Student: How does a nanobody grip a strand-rich site where greasy aromatic rings lie among charged and small polar residues? The target is a DUF995 domain-containing protein from Hyphomicrobiales.

Target: MTICKSARVRCQRGFRMITTFAWVASSFIAPAVAAAQSVEQPSGTRAMTAFEVYALYKNKSWQWVNGAGYMTDAGRQFSAWSEGEKGKTWAEGRWVISDTGALCLDATWHSEQGAFPAKTCFSHRLGGGTIYQKREPDGEWYVFRHANAREDDEAHKLVPSDLVSQQRDSIKTALGMTQLPQQ

Starting nanobody: EVQLVESGGGLVQPGGSLRLSCAASGFTFSSYTMSWVRQAPGKGLEWIGRIYTNGDTEYNPSLESLVTISRDNSKNTLYLQMNSLRAEDTATYYCAREDNDYPFPGLDSFDYWGQGTTVTVSS

Predicted structure:
Amino acid sequence: MTICKSARVRCQRGFRMITTFAWVASSFIAPAVAAAQSVEQPSGTRAMTAFEVYALYKNKSWQWVNGAGYMTDAGRQFSAWSEGEKGKTWAEGRWVISDTGALCLDATWHSEQGAFPAKTCFSHRLGGGTIYQKREPDGEWYVFRHANAREDDEAHKLVPSDLVSQQRDSIKTALGMTQLPQQ
Amino acid sequence: EVQLVESGGGLVQPGGSLRLSCAASGFTFSSYTMSWVRQAPGKGLEWIGRIYTNGDTEYNPSLESLVTISRDNSKNTLYLQMNSLRAEDTATYYCAREDNDYPFPGLDSFDYWGQGTTVTVSS
Repeated sequence: MTICKSARVRCQRGFRMITTFAWVASSFIAPAVAAAQSVEQPSGTRAMTAFEVYALYKNKSWQWVNGAGYMTDAGRQFSAWSEGEKGKTWAEGRWVISDTGALCLDATWHSEQGAFPAKTCFSHRLGGGTIYQKREPDGEWYVFRHANAREDDEAHKLVPSDLVSQQRDSIKTALGMTQLPQQ
Repeated sequence: EVQLVESGGGLVQPGGSLRLSCAASGFTFSSYTMSWVRQAPGKGLEWIGRIYTNGDTEYNPSLESLVTISRDNSKNTLYLQMNSLRAEDTATYYCAREDNDYPFPGLDSFDYWGQGTTVTVSS
């Protein structure tokens, strides 16, 4: 049965639809799964090239449970919004790629509580047609896209359209208005 | 239950130095990226910097010359060294734990916060 080992990892990805991350309740799977995905690189893989990472992300919105980020080709601009337990945020910055297989989101995040410059990096490795991803430096490797595409691939959340600008602008306007009494 | 408890705040003269501590419990401290954040009276939150599990640091560029973050994993303790303090450094200082699985940076990447310790820079 779905012993939910997949379910613990994947059940929490079912999100109870309210989690700010890919999971809530935080979750943790039986130790066996964690041990299997320690910090080691997936064997039989190579780092993706900058061109491969570029092709994967250019002009796509990466959807998350509570937000999205948009990687514009022109000027390598990055914009984003999110909605979490501390309220709504918006971001602007750049996305940066490298031949070490990295994508870095280098942006300033704005909220009612303040502005935060932040850089979040993801490494990508390719083997047998499968893309593996890890959030640097402390995340675990996981399958981002299977060689034979699956409905539950994280890569499915990359959409070739702008799912960000309207929501980001709305949040930006709303946060600007909190500084003015006439609102 | 995750707990983060800051200490070391107090009154300090302009130009002085101060080291803040954050005692961590209820989780495997050495497995988490940790941050310092401050809030001056009447102002929004300002991120100071972070320290990764391997000891590498990243700082808010506007504060980089004034602060040093370190950690002692054997004591489950995070530190903030501040030098050449000015009146505008008067604030409540918080430590925060990063949620390493959250794909977006920003405040929502911090899943646990301490209660804060207050630093006052005044003659």

Tutor: It must cover the rings without leaving buried polar groups unpartnered. All structures and binding effects here are computed and would need experimental confirmation. Numbering is sequential along each chain, not an antibody scheme.

Student: The starting nanobody has no reliable pose, so no contacts can be assigned. What do Y52R in CDR2 and D101G in CDR3 do?

Tutor: Predicted binding is reduced, and the start remains the current lead. Placement is still uncertain, leaving no structural explanation.

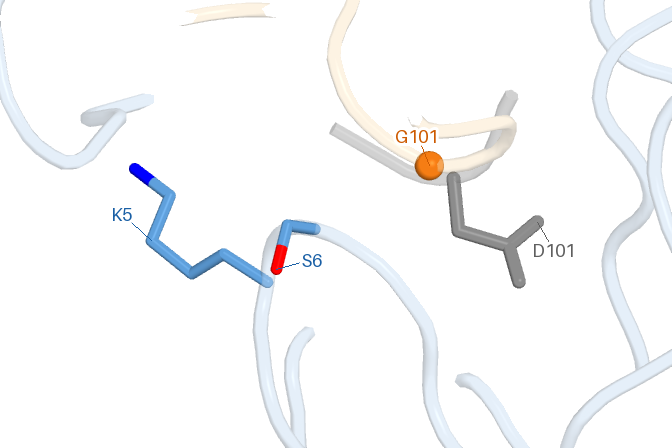
D101G near target Lys5 and Ser6, with the old binder overlaid on the new pose, the old side chain gray, the new orange and target residues blue. Only one of the repeated predictions is pictured each time, with dashes for its possible hydrogen bonds; the text counts only contacts that most of the models share.

Student: What about F104V and L107Y, in that same unplaced CDR3?

Tutor: Predicted binding is greatly improved, making this the current lead. Binder Val104 meets target Trp64, Ser82 and Trp109. Binder Tyr107 lies along target Gln113 through Phe116, hydrogen-bonding to the Ala115 backbone. Together they probably anchor the loop, though neither replacement is isolated.

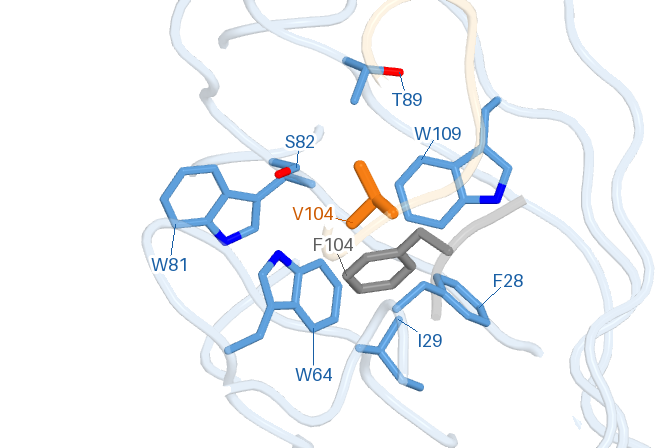
F104V with target Trp64, Ser82 and Trp109.

Student: And E98H with F110M? Binder Glu98 has no stable contact, while Phe110 touches target Phe116 and bonds through its backbone to target Lys86.

Tutor: The pair is predicted to bind far more weakly. Binder His98 finds no partner, and Met110 keeps only target Phe116. The pose shifts and binder Tyr107 loses its packing against target Ala115, but either replacement could be responsible.

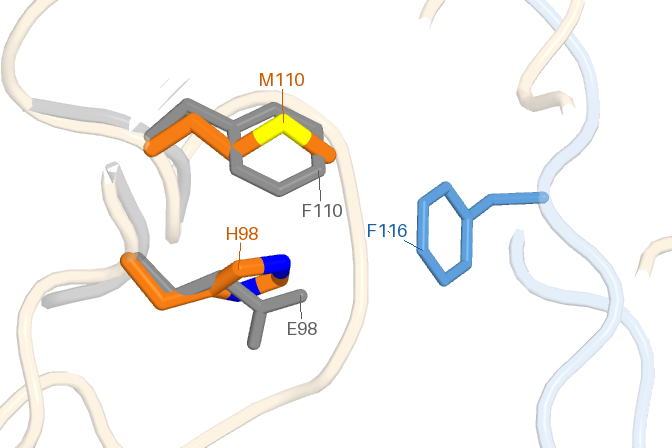
F110M and E98H with target Phe116, the old binder overlaid on the new pose.

Student: What of S31W in CDR1 with D99T in CDR3? Binder Ser31 has no regular partner, and Asp99 forms a salt bridge with target Arg10.

Tutor: Predicted binding is sharply reduced. Neither new residue holds a contact, and the pose moves. Losing the charge pair is a plausible cause, although the bulky tryptophan may contribute.

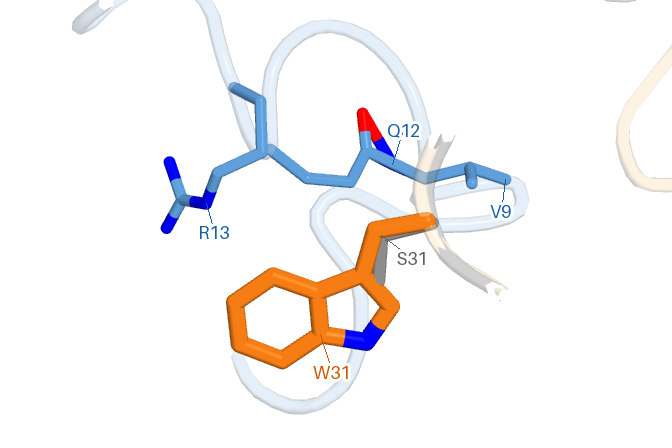
S31W near target Val9, Gln12 and Arg13, the old binder overlaid on the new pose.

Student: How does Y107V fare? That binder tyrosine covers target Gln113 through Phe116 and bonds to the backbone there.

Tutor: It is predicted to bind much more weakly, and the nanobody can no longer be placed reliably. Valine probably lacks the reach and ring surface to hold this stretch.

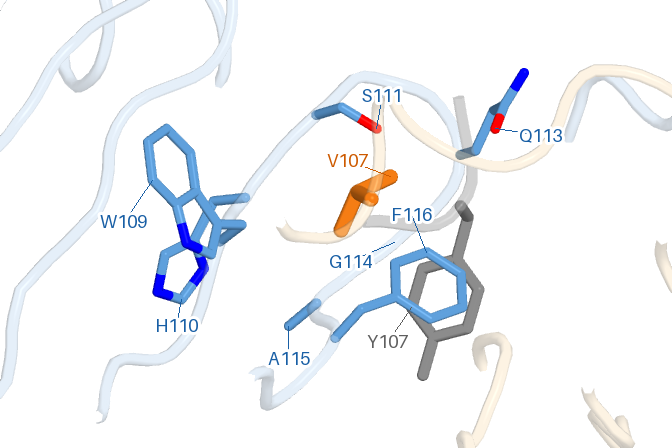
Y107V with target Gln113, Gly114, Ala115 and Phe116.

Student: What about P105Y with D108N? Binder Pro105 touches target Trp109, Phe116 and Ala118. Binder Asp108 meets target Lys86 and hydrogen-bonds to Gln113.

Tutor: Predicted binding is improved, and both enter the current lead. In a shifted pose, binder Tyr105 rests against target Thr120 and Arg135, its backbone bonding to Trp109 and Thr120. Binder Asn108 touches target Gly84 and bonds to Ser82 and the Gly87 backbone. New hydrogen-bond donors may explain this: proline lacks a backbone NH, and aspartate lacks asparagine's amide.

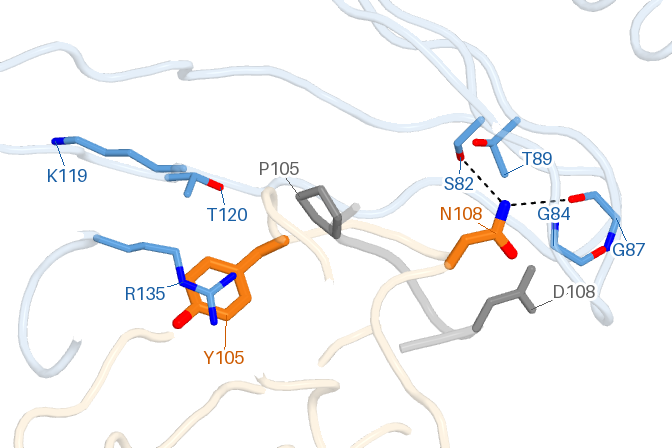
P105Y and D108N with target Ser82, Gly84, Gly87, Thr120 and Arg135.

Student: And Y102H with N108G? Binder Tyr102 touches and hydrogen-bonds to target Trp64, its backbone bonding to Arg135. Binder Asn108 has the partners just described.

Tutor: Predicted binding is greatly reduced. Binder His102 keeps target Trp64 but loses the Arg135 bond, while binder Gly108 merely grazes target Trp109, Phe116 and Ala118. Removing the amide may loosen the loop, though the effects are entangled.

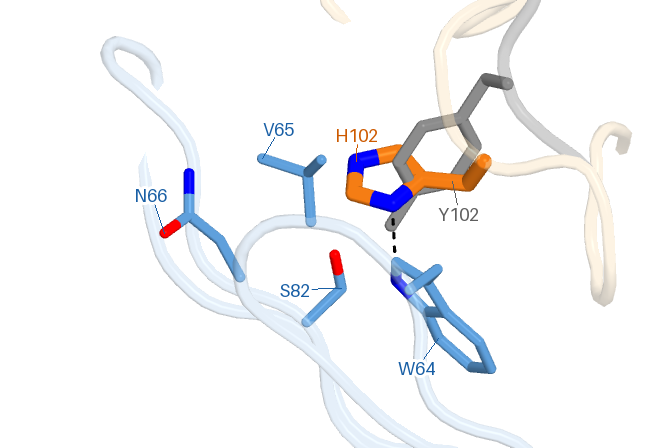
Y102H with target Trp64, Asn66 and Ser82.

Student: Binder Asp101 touches target Cys11. What happens with D101Y?

Tutor: This design is predicted to bind more weakly. Binder Tyr101 reaches target Lys5 instead, while binder Tyr102 loses target Trp64 and binder Asn54 loses target Asp138. The larger ring may disturb the surrounding fit.

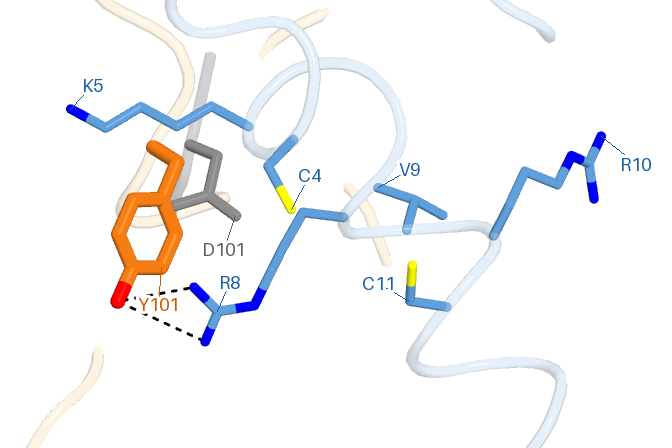
D101Y with target Lys5, Arg10 and Cys11.

Student: What about N108K, replacing the asparagine beside target Ser82, Gly84 and Gly87?

Tutor: Predicted binding is much reduced. The nanobody adopts a different pose, with its Lys108 against target Ala118. A long, charged chain probably cannot reproduce the amide's close hydrogen bonds.

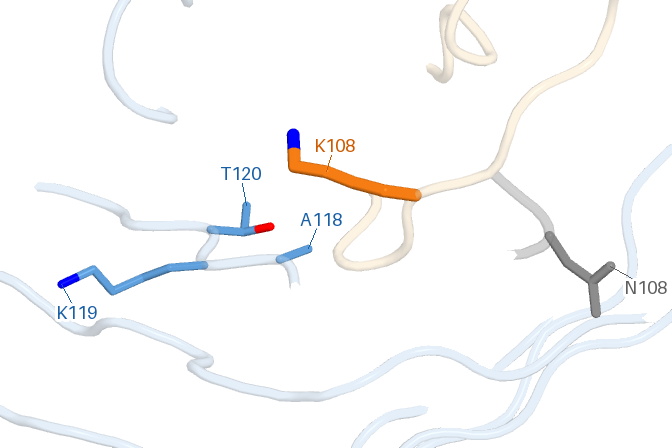
N108K with target Ala118, Lys119 and Thr120, the old binder overlaid on the new pose.

Student: And R97D with F110D? Binder Arg97 has no persistent contact, and Phe110 leans on target Phe116.

Tutor: They are predicted to bind far more weakly. Binder Asp97 gains a salt bridge to target Arg10, but binder Asp110 only brushes target Lys86. The new charge pair may not repay the lost hydrophobic contact and shifted pose.

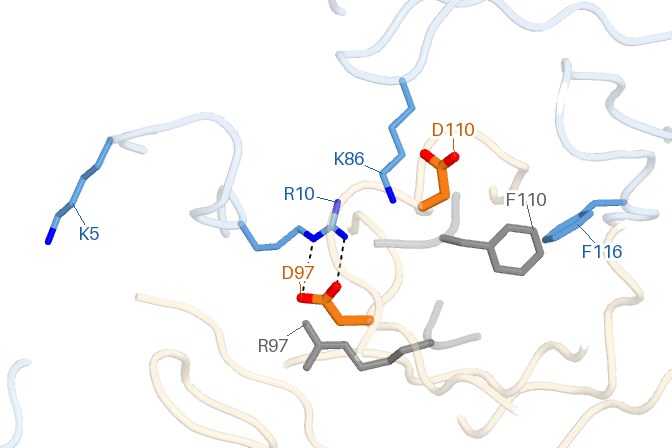
F110D and R97D with target Lys5, Arg10, Lys86 and Phe116.

Student: How about Y102I with D111E? Binder Tyr102 engages target Trp64 and Arg135, while binder Asp111 skims target Lys5.

Tutor: Predicted binding is essentially unchanged, so the current lead stays. Binder Glu111 has no steady partner. Binder Ile102 touches target Asn66 and keeps its backbone bond to Arg135, which may matter more than the ring.

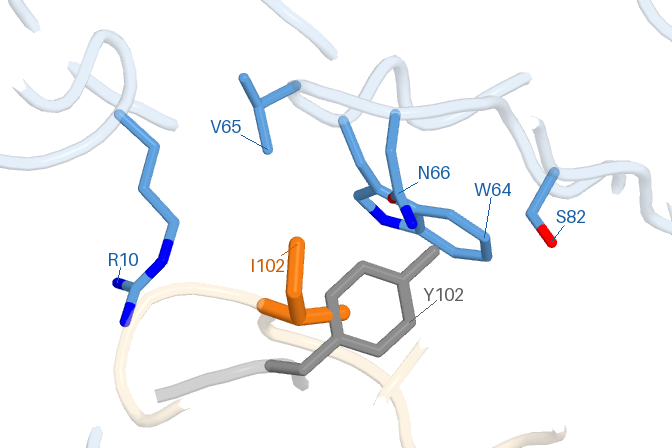
Y102I with target Trp64, Asn66 and Ser82.

Student: Binder Val104 now sits against target Trp64, Trp109 and Thr120. What does the reversal V104F do?

Tutor: It leaves predicted binding about unchanged, and valine stays. Phenylalanine additionally reaches target Trp62, Leu105 and Phe122, so this hydrophobic patch seems to accept bulk without rewarding it. That suggests L107Y drove the earlier paired gain, although the surrounding loop has since changed.

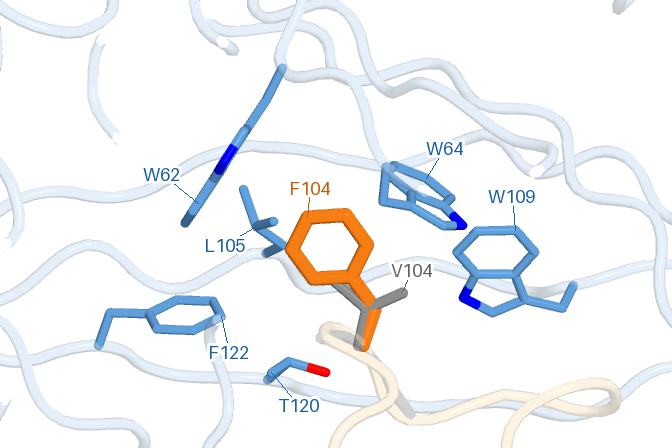
V104F with target Trp62, Trp64, Leu105, Trp109, Thr120 and Phe122.

Student: What of Y52V with D101E? Binder Tyr52 covers target Pro137 and Asp138, and binder Asp101 touches target Cys11.

Tutor: Predicted binding is strongly reduced. Binder Val52 retains only target Asp138, and binder Glu101 moves to target Ser6. Binder Thr53 also loses its backbone bond to target Asp138. A ring against proline may steady CDR2, but position 101 could share the blame.

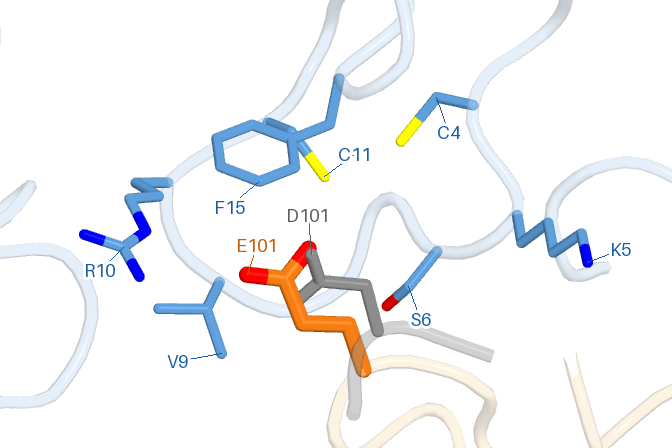
D101E with target Lys5, Ser6 and Cys11.

Student: And F110M alone, where the binder's phenylalanine touches target Phe116?

Tutor: It is predicted to bind more tightly and becomes the current lead. Binder Met110 keeps that contact, while binder Tyr102 loses target Trp64. Flexible methionine may fit better, but the contacts don't explain the gain. The earlier loss with E98H may reflect that partner replacement or the different loop.

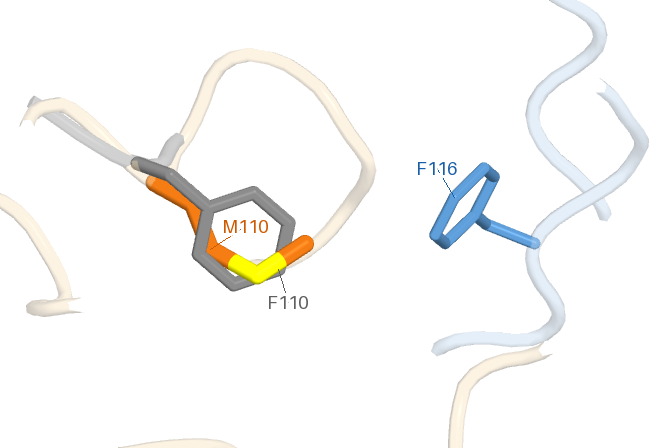
F110M with target Phe116.

Student: What about E58T with V104I? Binder Glu58, in CDR2, grazes target Lys119, and binder Val104 meets target Trp64, Trp109 and Thr120.

Tutor: Predicted binding is roughly unchanged, and neither is kept. Binder Thr58 has no lasting contact, while Ile104 adds target Phe122. Again, extra bulk seems merely tolerated.

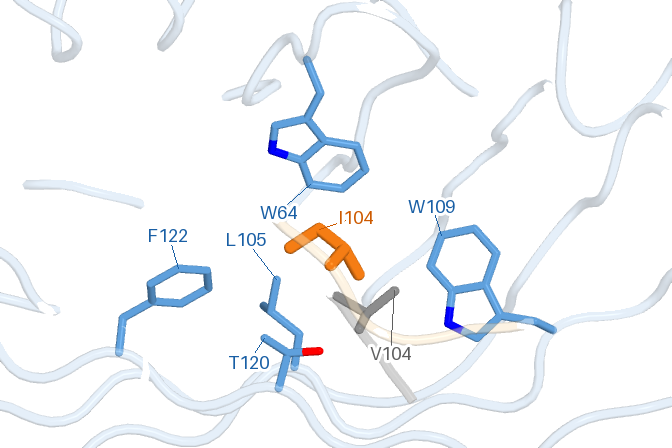
V104I with target Trp64, Trp109, Thr120 and Phe122.

Student: How does the trial of P103Y with Y107F go? Binder Pro103 touches target Trp64 and bonds through its backbone to Arg135. Binder Tyr107 contacts target Lys86, Thr89, Ser111, Gln113 and Phe116.

Tutor: Predicted binding is reduced. Binder Tyr103 meets target Trp62 and Trp64 and bonds to Glu154 and Lys157. However, binder Phe107 loses target Thr89 and Ser111, and binder Tyr105 loses its backbone bond to target Trp109. Proline's rigidity, tyrosine's hydroxyl or both may help seat the loop.

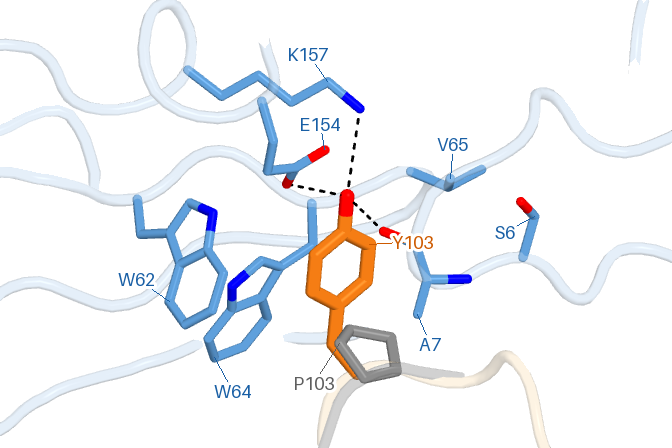
P103Y with target Trp62, Trp64, Glu154 and Lys157.

Student: And N108S? The binder's asparagine still touches target Gly84 and bonds to Ser82 and Gly87.

Tutor: This variant is predicted to bind more weakly. Binder Ser108 keeps target Ser82 but bonds to the Glu83 and Gly84 backbones instead of Gly87. Its shorter reach probably repositions the loop, and binder Tyr107 loses target Gln113.

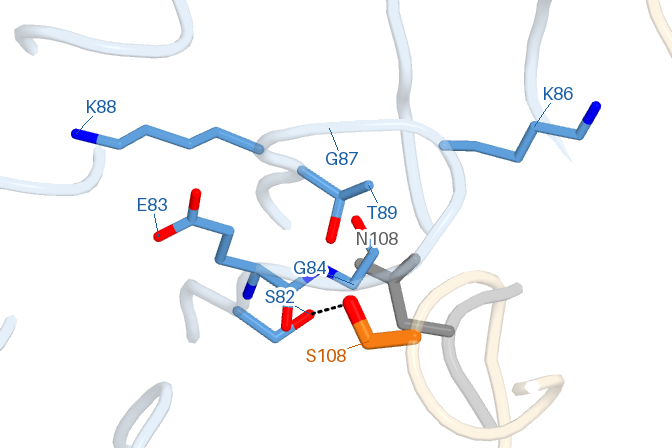
N108S with target Ser82, Glu83, Gly84 and Gly87.

Student: Which design is best overall?

Tutor: The one carrying F104V, P105Y, L107Y, D108N and F110M, all in CDR3. It has a confidently modelled interface and is predicted to bind far more tightly than the start.

Final nanobody: EVQLVESGGGLVQPGGSLRLSCAASGFTFSSYTMSWVRQAPGKGLEWIGRIYTNGDTEYNPSLESLVTISRDNSKNTLYLQMNSLRAEDTATYYCAREDNDYPVYGYNSMDYWGQGTTVTVSS

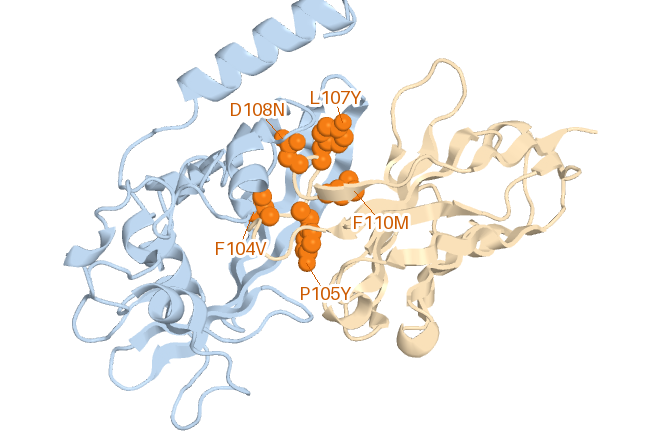
The final complex, with the target pale blue, the binder pale orange and side chains differing from the start as orange spheres.

Student: So what does this target want from a binder?

Tutor: The predictions favor a CDR3 combining hydrophobic packing with backbone hydrogen bonds. That means tyrosine at 107 against target Gln113 and Phe116, asparagine at 108 beside target Ser82 and Gly87, and methionine at 110 on target Phe116. Binder position 104 accepts valine, isoleucine or phenylalanine against the target's tryptophans. Around it, the backbones of binder Tyr102, Pro103 and Tyr105 engage target Arg135, Trp109 and Thr120.

Outside CDR3, the models favor keeping binder Tyr52, Thr53 and Asn54 at the target's Pro137–Asp138 loop, with framework Leu45 and Trp47 covering target Phe116. They disfavor valine at binder position 107, lysine or serine at 108 and tyrosine at 101. Less certainly, since those replacements come in pairs, they argue against removing binder Asp99, shrinking Tyr52 or putting a negative charge at 110.